Nanobody design against a DUF6471 domain-containing protein

The target is a DUF6471 domain-containing protein from Pseudomonadota.

Target sequence: MVDWYQVAGNVLRAELARQGISYRQLATLLAGIGVSETQRSIANKMSRGSFSFAFFLQCMRALGRMDFRVDLTDIS

Starting nanobody, numbered sequentially rather than by an antibody scheme: QVQLVESGGGLVQAGGSLRLSCAASGRTFNLKIMGWFRQAPGKEREFVAAINLSDGSTYYADSVKGRFTISRDNAKNTVYLQMNSLKPEDTAVYYCAANPSVLVPFEKSEYVLYWGQGTQVTVSS

Backbone model:
């Protein structure tokens, strides 16, 4: 059985790891685009994996990713 | 991570020129904007100039327009600040700065992720 919340968290964590950006740094960038998040709130969202798609989009924009693709091949 | 290393600071007489360099290394593929801030003793760190690494657009603080020019090398790993017609009030530690997104305001130091260690520029009268 696939834990889709775990998959969602892993997708976002993988992008942060690819860029070498911490949750604290992500909070800094999000604040710059008008999104108020704390390091702790981000960590909780990543752990639960139940964050909104809007939050995901905010993160991609703050990280400078103008195009993002998710590969679902290896999840099934 | 990204590492930023400044060079080119020094002592110069008023009216003189200096050229600062900042070399970026590490995970530079995600950098979209680079630039310069400065901090004089007892003052807050202030924006000087920035360059959008994707399209080459440049931005300047009003206090340096017409005197300073920011530019980049072809590989987009090094930025330069040509400082002409220097004044004693330009004396400061100059910091290289960089961010992964042009959508995050760069002129506000609190939103800048990556900083160099700074290079001293001193303009004597």

Every structure and effect on binding here comes from computation, not experiment.

Round 1. Q: The binder's Pro100, in CDR3, rests against Leu29 in a target helix. How does Pro100→Lys rate for predicted binding? A: Very harmful, most likely. No reliable pose emerges. A flexible, charged side chain probably suits this greasy contact poorly, so the starting sequence remains the working design.

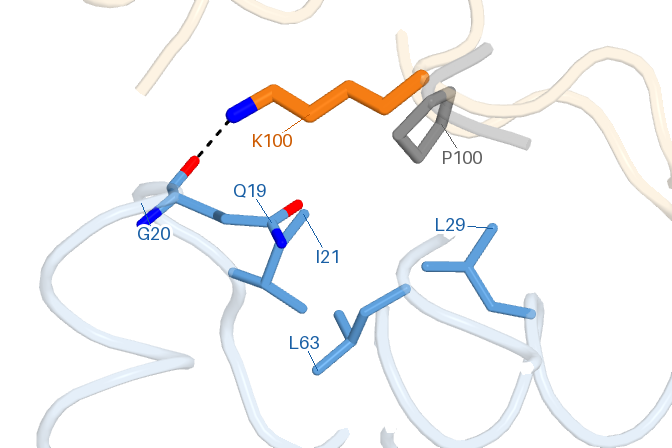
Pro100→Lys near target Gln19, Ile21 and Leu29, with the old side chain gray, the new one orange and target residues blue. Here and below, any dashes link polar atoms that lie close in one sampled model; the description keeps to bonds found in a majority of the models.

Round 2. Q: Pro105 in CDR3 lies against the target's helical Gly32. Is Pro105→Leu predicted to weaken or strengthen the grip? A: Weaken it greatly. The binder's placement becomes uncertain. Glycine allows a close approach, which leucine may be too bulky to keep.

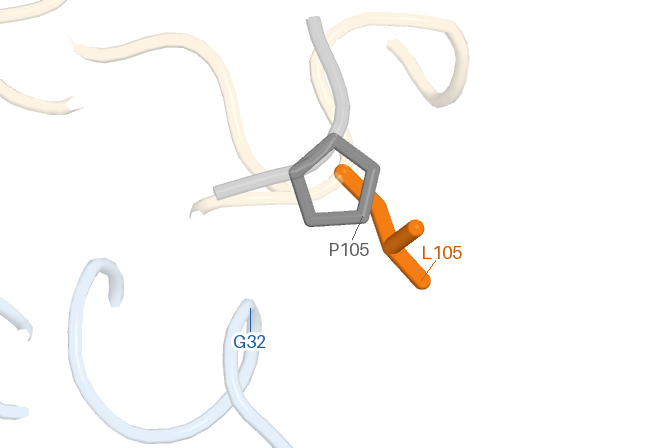
Pro105→Leu beside target Gly32.

Round 3. Q: Ser101 in CDR3 hydrogen-bonds to the backbone of target Arg61. What happens to predicted affinity with Ser101→Ile? A: It falls steeply, and no convincing complex forms. Isoleucine has no hydroxyl to offer that backbone, and its branched shape may crowd the site.

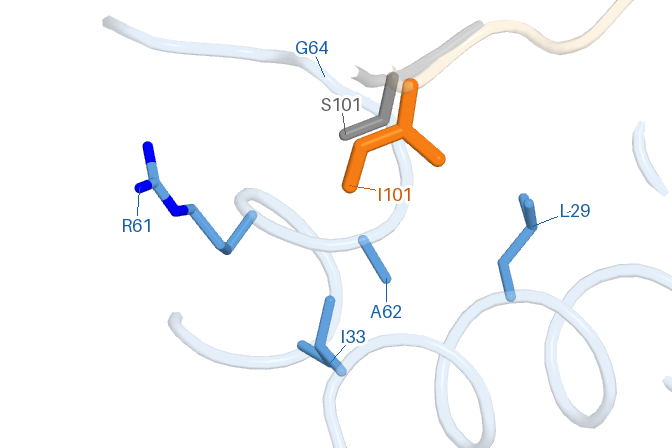
Ser101→Ile near target Leu29, Arg61 and Ala62.

Round 4. Q: Any predicted binding penalty from Ser101→Tyr, replacing the same partner of target Arg61? A: Yes, a heavy one, again without a trustworthy pose. Tyrosine has a hydroxyl, but its ring presumably carries it too far out to stand in for serine's.

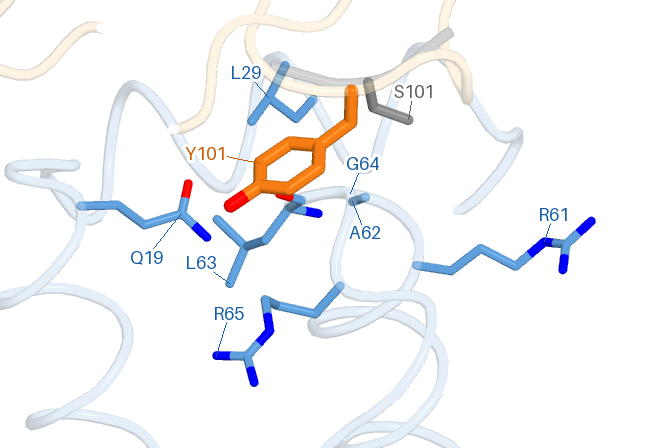
Ser101→Tyr, laid onto the earlier design's pose, near target Arg61, Ala62 and Leu63.

Round 5. Q: Val104 in CDR3 touches target Leu29 and Gly32. How does Val104→Ala rate for modelled binding? A: Harmful, most likely. The docking becomes doubtful, perhaps because alanine covers too little of this nonpolar helix face.

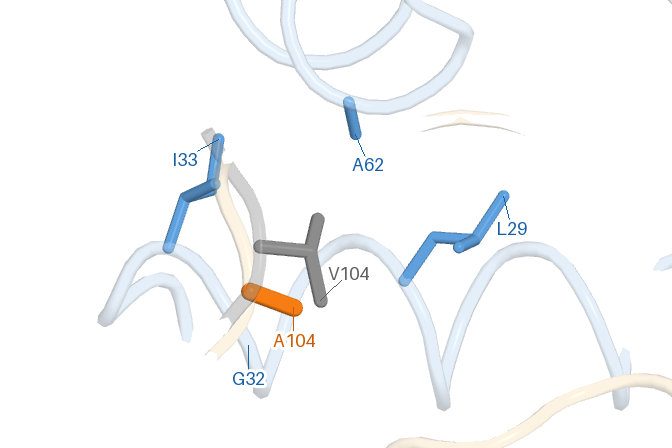
Val104→Ala near target Leu29, Gly32 and Ile33.

Round 6. Q: Tyr111 in CDR3 leans on target Ala31 and Gly32. Does Tyr111→Phe weaken or strengthen the computed grip? A: Neither; it is essentially unchanged. Phenylalanine keeps both contacts, suggesting that the hydroxyl is dispensable. The working design retains tyrosine.

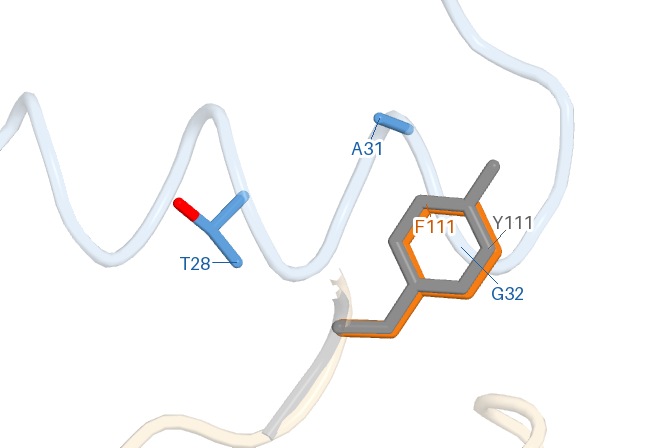
Tyr111→Phe near target Thr28, Ala31 and Gly32.

Round 7. Q: What happens to expected affinity when Pro105→Ala replaces the ring lying on target Gly32? A: It falls, though less than with leucine, and the pose is unreliable. Bulk cannot be the whole story: proline's shape or rigidity probably matters too.

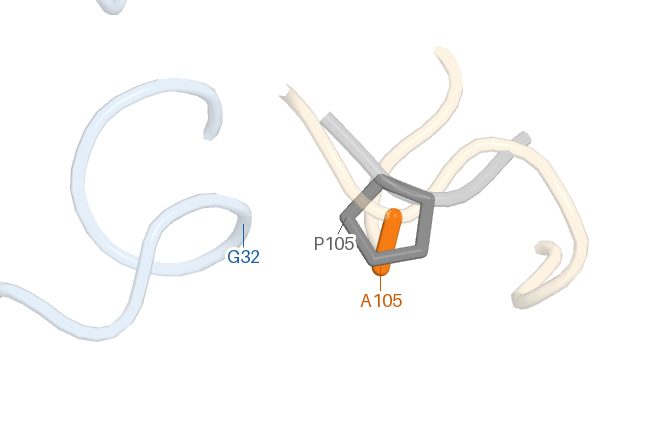
Pro105→Ala beside target Gly32.

Round 8. Q: The binder's Lys32, in CDR1, grazes Gly64 in a target loop. Any predicted penalty from Lys32→Ile? A: Yes, a large one. No dependable binding position is found. Exposed loop backbone may need a polar neighbor, and isoleucine's side chain cannot hydrogen-bond.

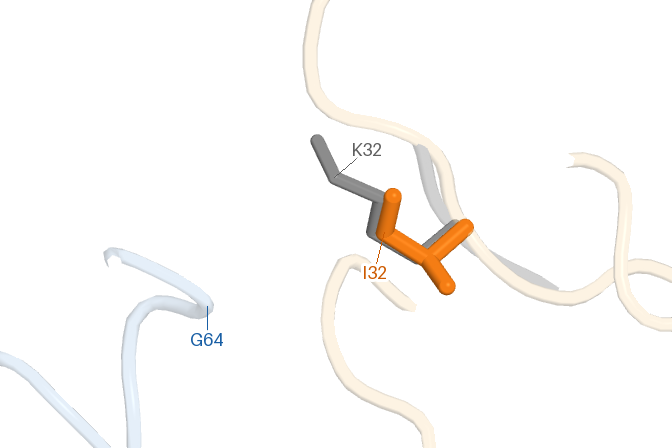
Binder Lys32→Ile beside target Gly64.

Round 9. Q: The binder's Phe29, in CDR1, only brushes target Arg18. How does Phe29→Ile rate for predicted binding? A: Neutral, most likely. Isoleucine makes no lasting target contact, so the ring's light touch seems worth little. The change is not kept.

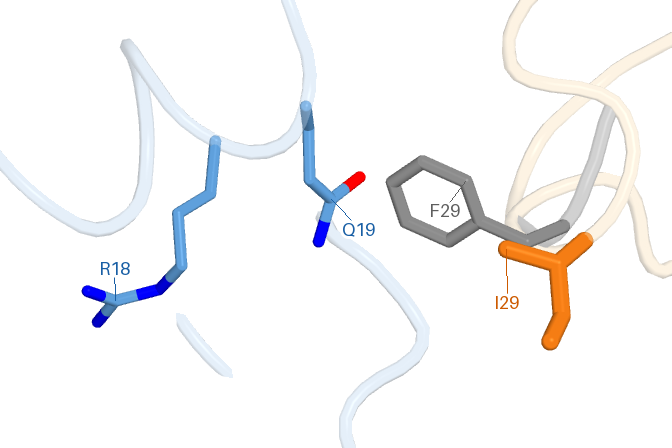
Binder Phe29→Ile near target Arg18 and Gln19.

Round 10. Q: Is Pro105→Val, at the contact with target Gly32, expected to weaken or strengthen the grip? A: Weaken it severely, leaving the complex ill-defined. Valine is close to proline in size, so the ring's hold on the loop backbone is a plausible requirement, with bulkier replacements faring worse than alanine.

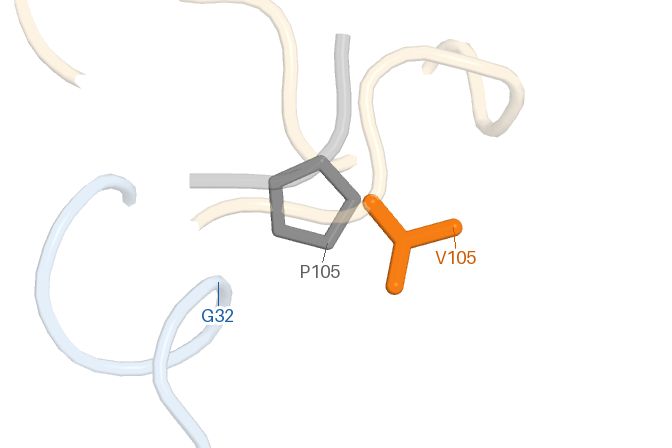
Pro105→Val beside target Gly32.

Round 11. Q: Asn99 in CDR3 makes glancing contact with target Leu29. What happens to modelled affinity with Asn99→Lys? A: It drops sharply, with no credible pose. So faint a contact hardly explains this; lysine may disturb the loop or bring charge too near the leucine.

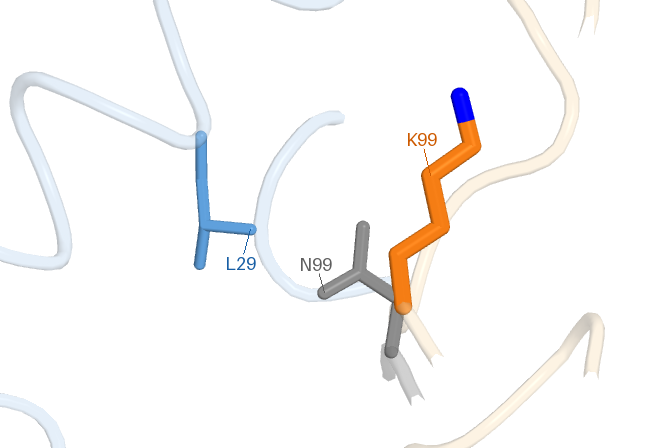
Asn99→Lys beside target Leu29.

Round 12. Q: Any predicted penalty from the binder's Phe29→Gly, which removes the side chain skimming target Arg18? A: None, and no bonus either. Like isoleucine, glycine has no consistent target contact, reinforcing the impression that this side chain adds little. Phenylalanine stays.

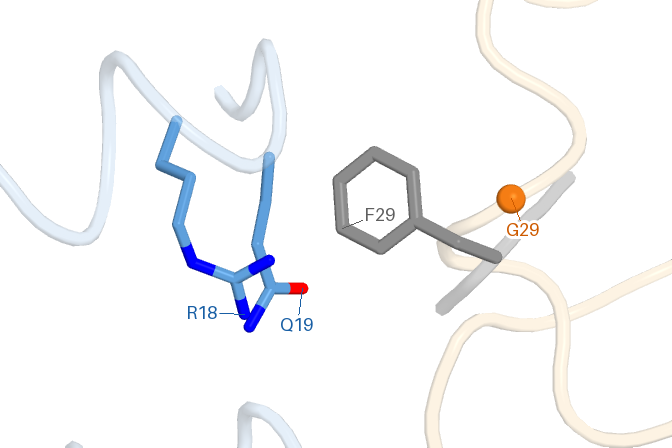
Binder Phe29→Gly near target Arg18 and Gln19.

Round 13. Q: Arg27 in CDR1 hydrogen-bonds to the backbone of target Ala17 and Arg18 and sits against Gln19 and Gly20. How does Arg27→Leu rate for computed binding? A: Neutral, most likely. Leucine loses the bonds and only grazes Gln19 and Gly20. The contacts do not explain this tolerance, though water may readily replace such bonds. Arginine is retained.

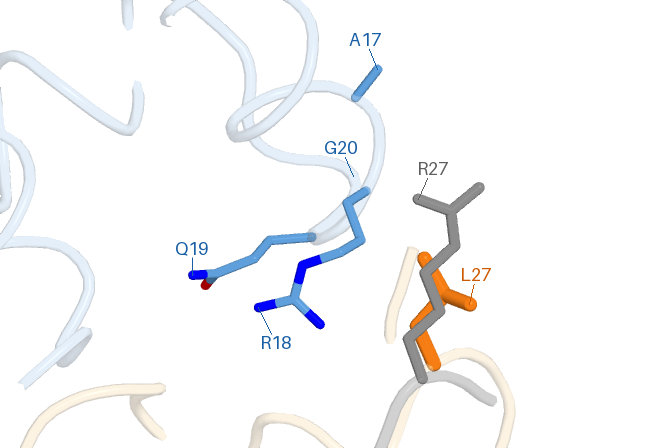
Arg27→Leu near target Ala17, Arg18, Gln19 and Gly20.

Round 14. Q: Val102 in CDR3 has no persistent contact with the target. Does Val102→Pro weaken or strengthen the predicted grip? A: Strengthens it, and the change joins the working design. Proline makes no regular contact either, and the binder's Val104 loses its touch on target Gly32. The gain may instead come from stiffening CDR3 in a shape suited to binding.

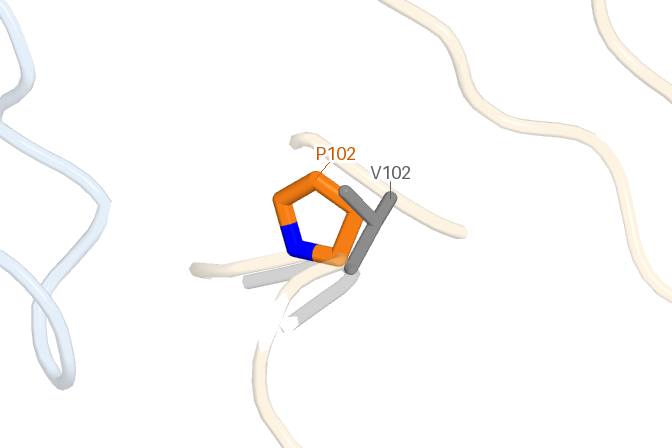
Val102→Pro, with no target residue close enough to be drawn.

Round 15. Q: In the working design, the binder's Lys32 now hydrogen-bonds to the backbone of target Gly64. What happens to predicted affinity with Lys32→Gln? A: It rises, and the change is carried forward. Glutamine keeps the bond, while the binder's Arg27 slips off target Gln19. A neutral amide may supply the polarity isoleucine lacked without placing a positive charge near target Arg61 and Arg65.

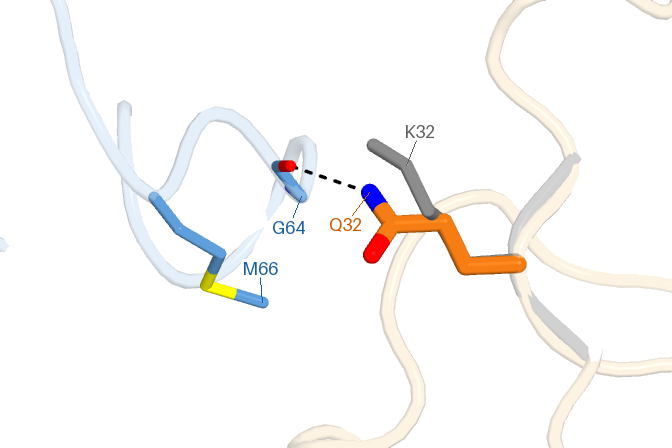
Binder Lys32→Gln near target Gly64 and Met66.

Round 16. Q: Tyr114 in CDR3 lightly touches target Gln19, Ile21 and Gln25. Any modelled penalty from Tyr114→Leu? A: Yes, so tyrosine stays. Leucine loses steady contact, the binder's Arg27 leaves target Gly20, and its Asn30 loses a hydrogen bond to target Arg18. The ring may help brace CDR1 against the target.

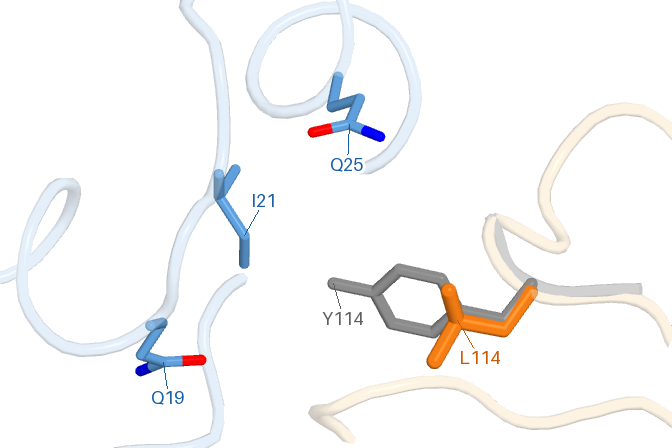
Tyr114→Leu near target Gln19, Ile21 and Gln25.

Round 17. Q: Leu103 in CDR3 nestles against target Arg61 and Met66. How does Leu103→Phe rate for predicted binding? A: Beneficial, most likely, and it enters the working design. The partners are the same, but a flat aromatic ring probably fits better against arginine's long side chain and methionine's sulfur.

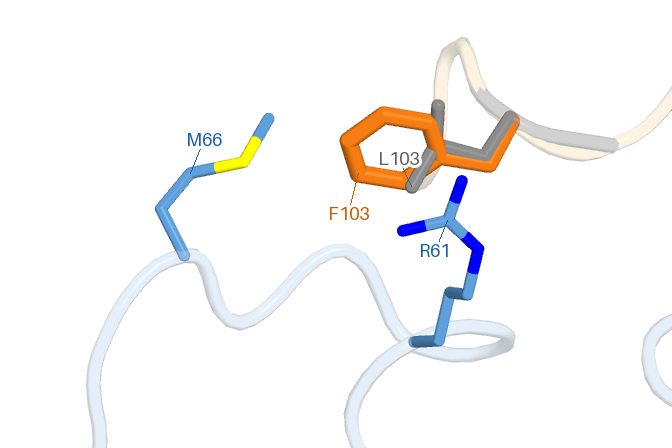
Leu103→Phe near target Arg61 and Met66.

Round 18. Q: Does Tyr111→Ser, replacing the ring on target Ala31 and Gly32, weaken or strengthen the expected grip? A: Weakens it, so it is dropped. Serine only skims target Thr28, Leu29 and Gly32. The binder's Val104 regains target Gly32, but its Asn30 loses the bond to target Arg18. Since phenylalanine was tolerated, the ring's broad surface is probably what counts.

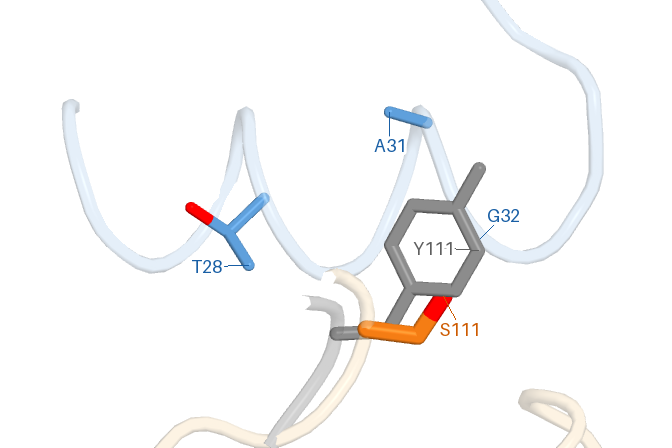
Tyr111→Ser near target Thr28, Ala31 and Gly32.

Round 19. Q: Ser101 bonds to the backbone of target Arg61 and now also rests on Ala62. What happens to computed affinity with Ser101→Ala? A: It plunges, and serine stays. Alanine makes only faint contact along target Arg61 to Gly64. Together with isoleucine and tyrosine, this suggests that the site needs a hydroxyl at short reach.

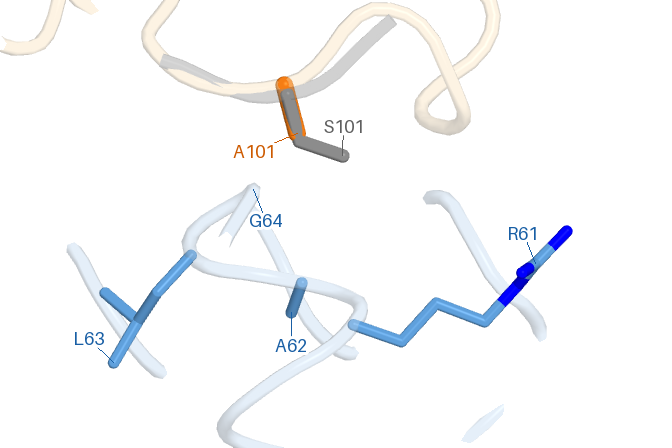
Ser101→Ala near target Arg61, Ala62, Leu63 and Gly64.

The best design overall carries Lys32→Gln + Val102→Pro + Leu103→Phe. Its interface is modelled with confidence, and its predicted binding is far better than the starting nanobody's.

Final sequence: QVQLVESGGGLVQAGGSLRLSCAASGRTFNLQIMGWFRQAPGKEREFVAAINLSDGSTYYADSVKGRFTISRDNAKNTVYLQMNSLKPEDTAVYYCAANPSPFVPFEKSEYVLYWGQGTQVTVSS

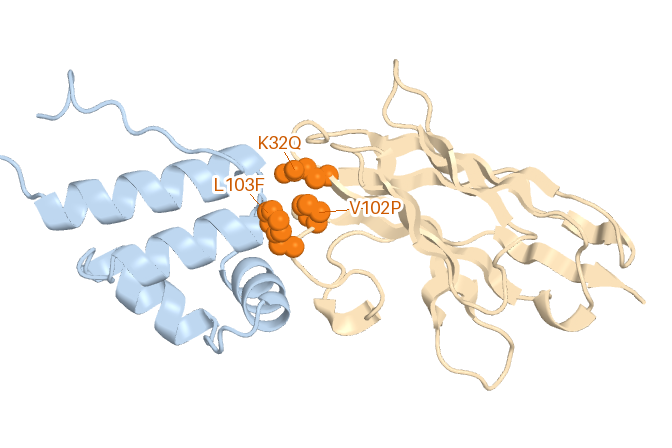
The final complex, with the target pale blue, the binder pale orange and the side chains that differ from the start as orange spheres.

What does this target want from a binder? The predictions favor a firmly shaped CDR3 laying nonpolar groups on the target helix from Gln25 to Gly32. That means binder Pro100 and Val104 on target Leu29, Pro105 on Gly32, and an aromatic ring at binder position 111 over Ala31 and Gly32. The binder's Leu113 also covers this helix, though it was never varied.

Around target Arg61 to Met66, the predictions favor binder Ser101 and Gln32 for backbone hydrogen bonds, and Phe103 for packing. Proline is preferred at binder position 102, where it touches target Met66 in the final model, and Tyr114 is worth keeping despite its light contact.

Binder positions 27 and 29 appear tolerant. The changes to avoid, by these predictions, are replacing Ser101 or Pro105, putting lysine at 99 or 100, putting isoleucine at 32, and shrinking the side chains at 104, 111 or 114.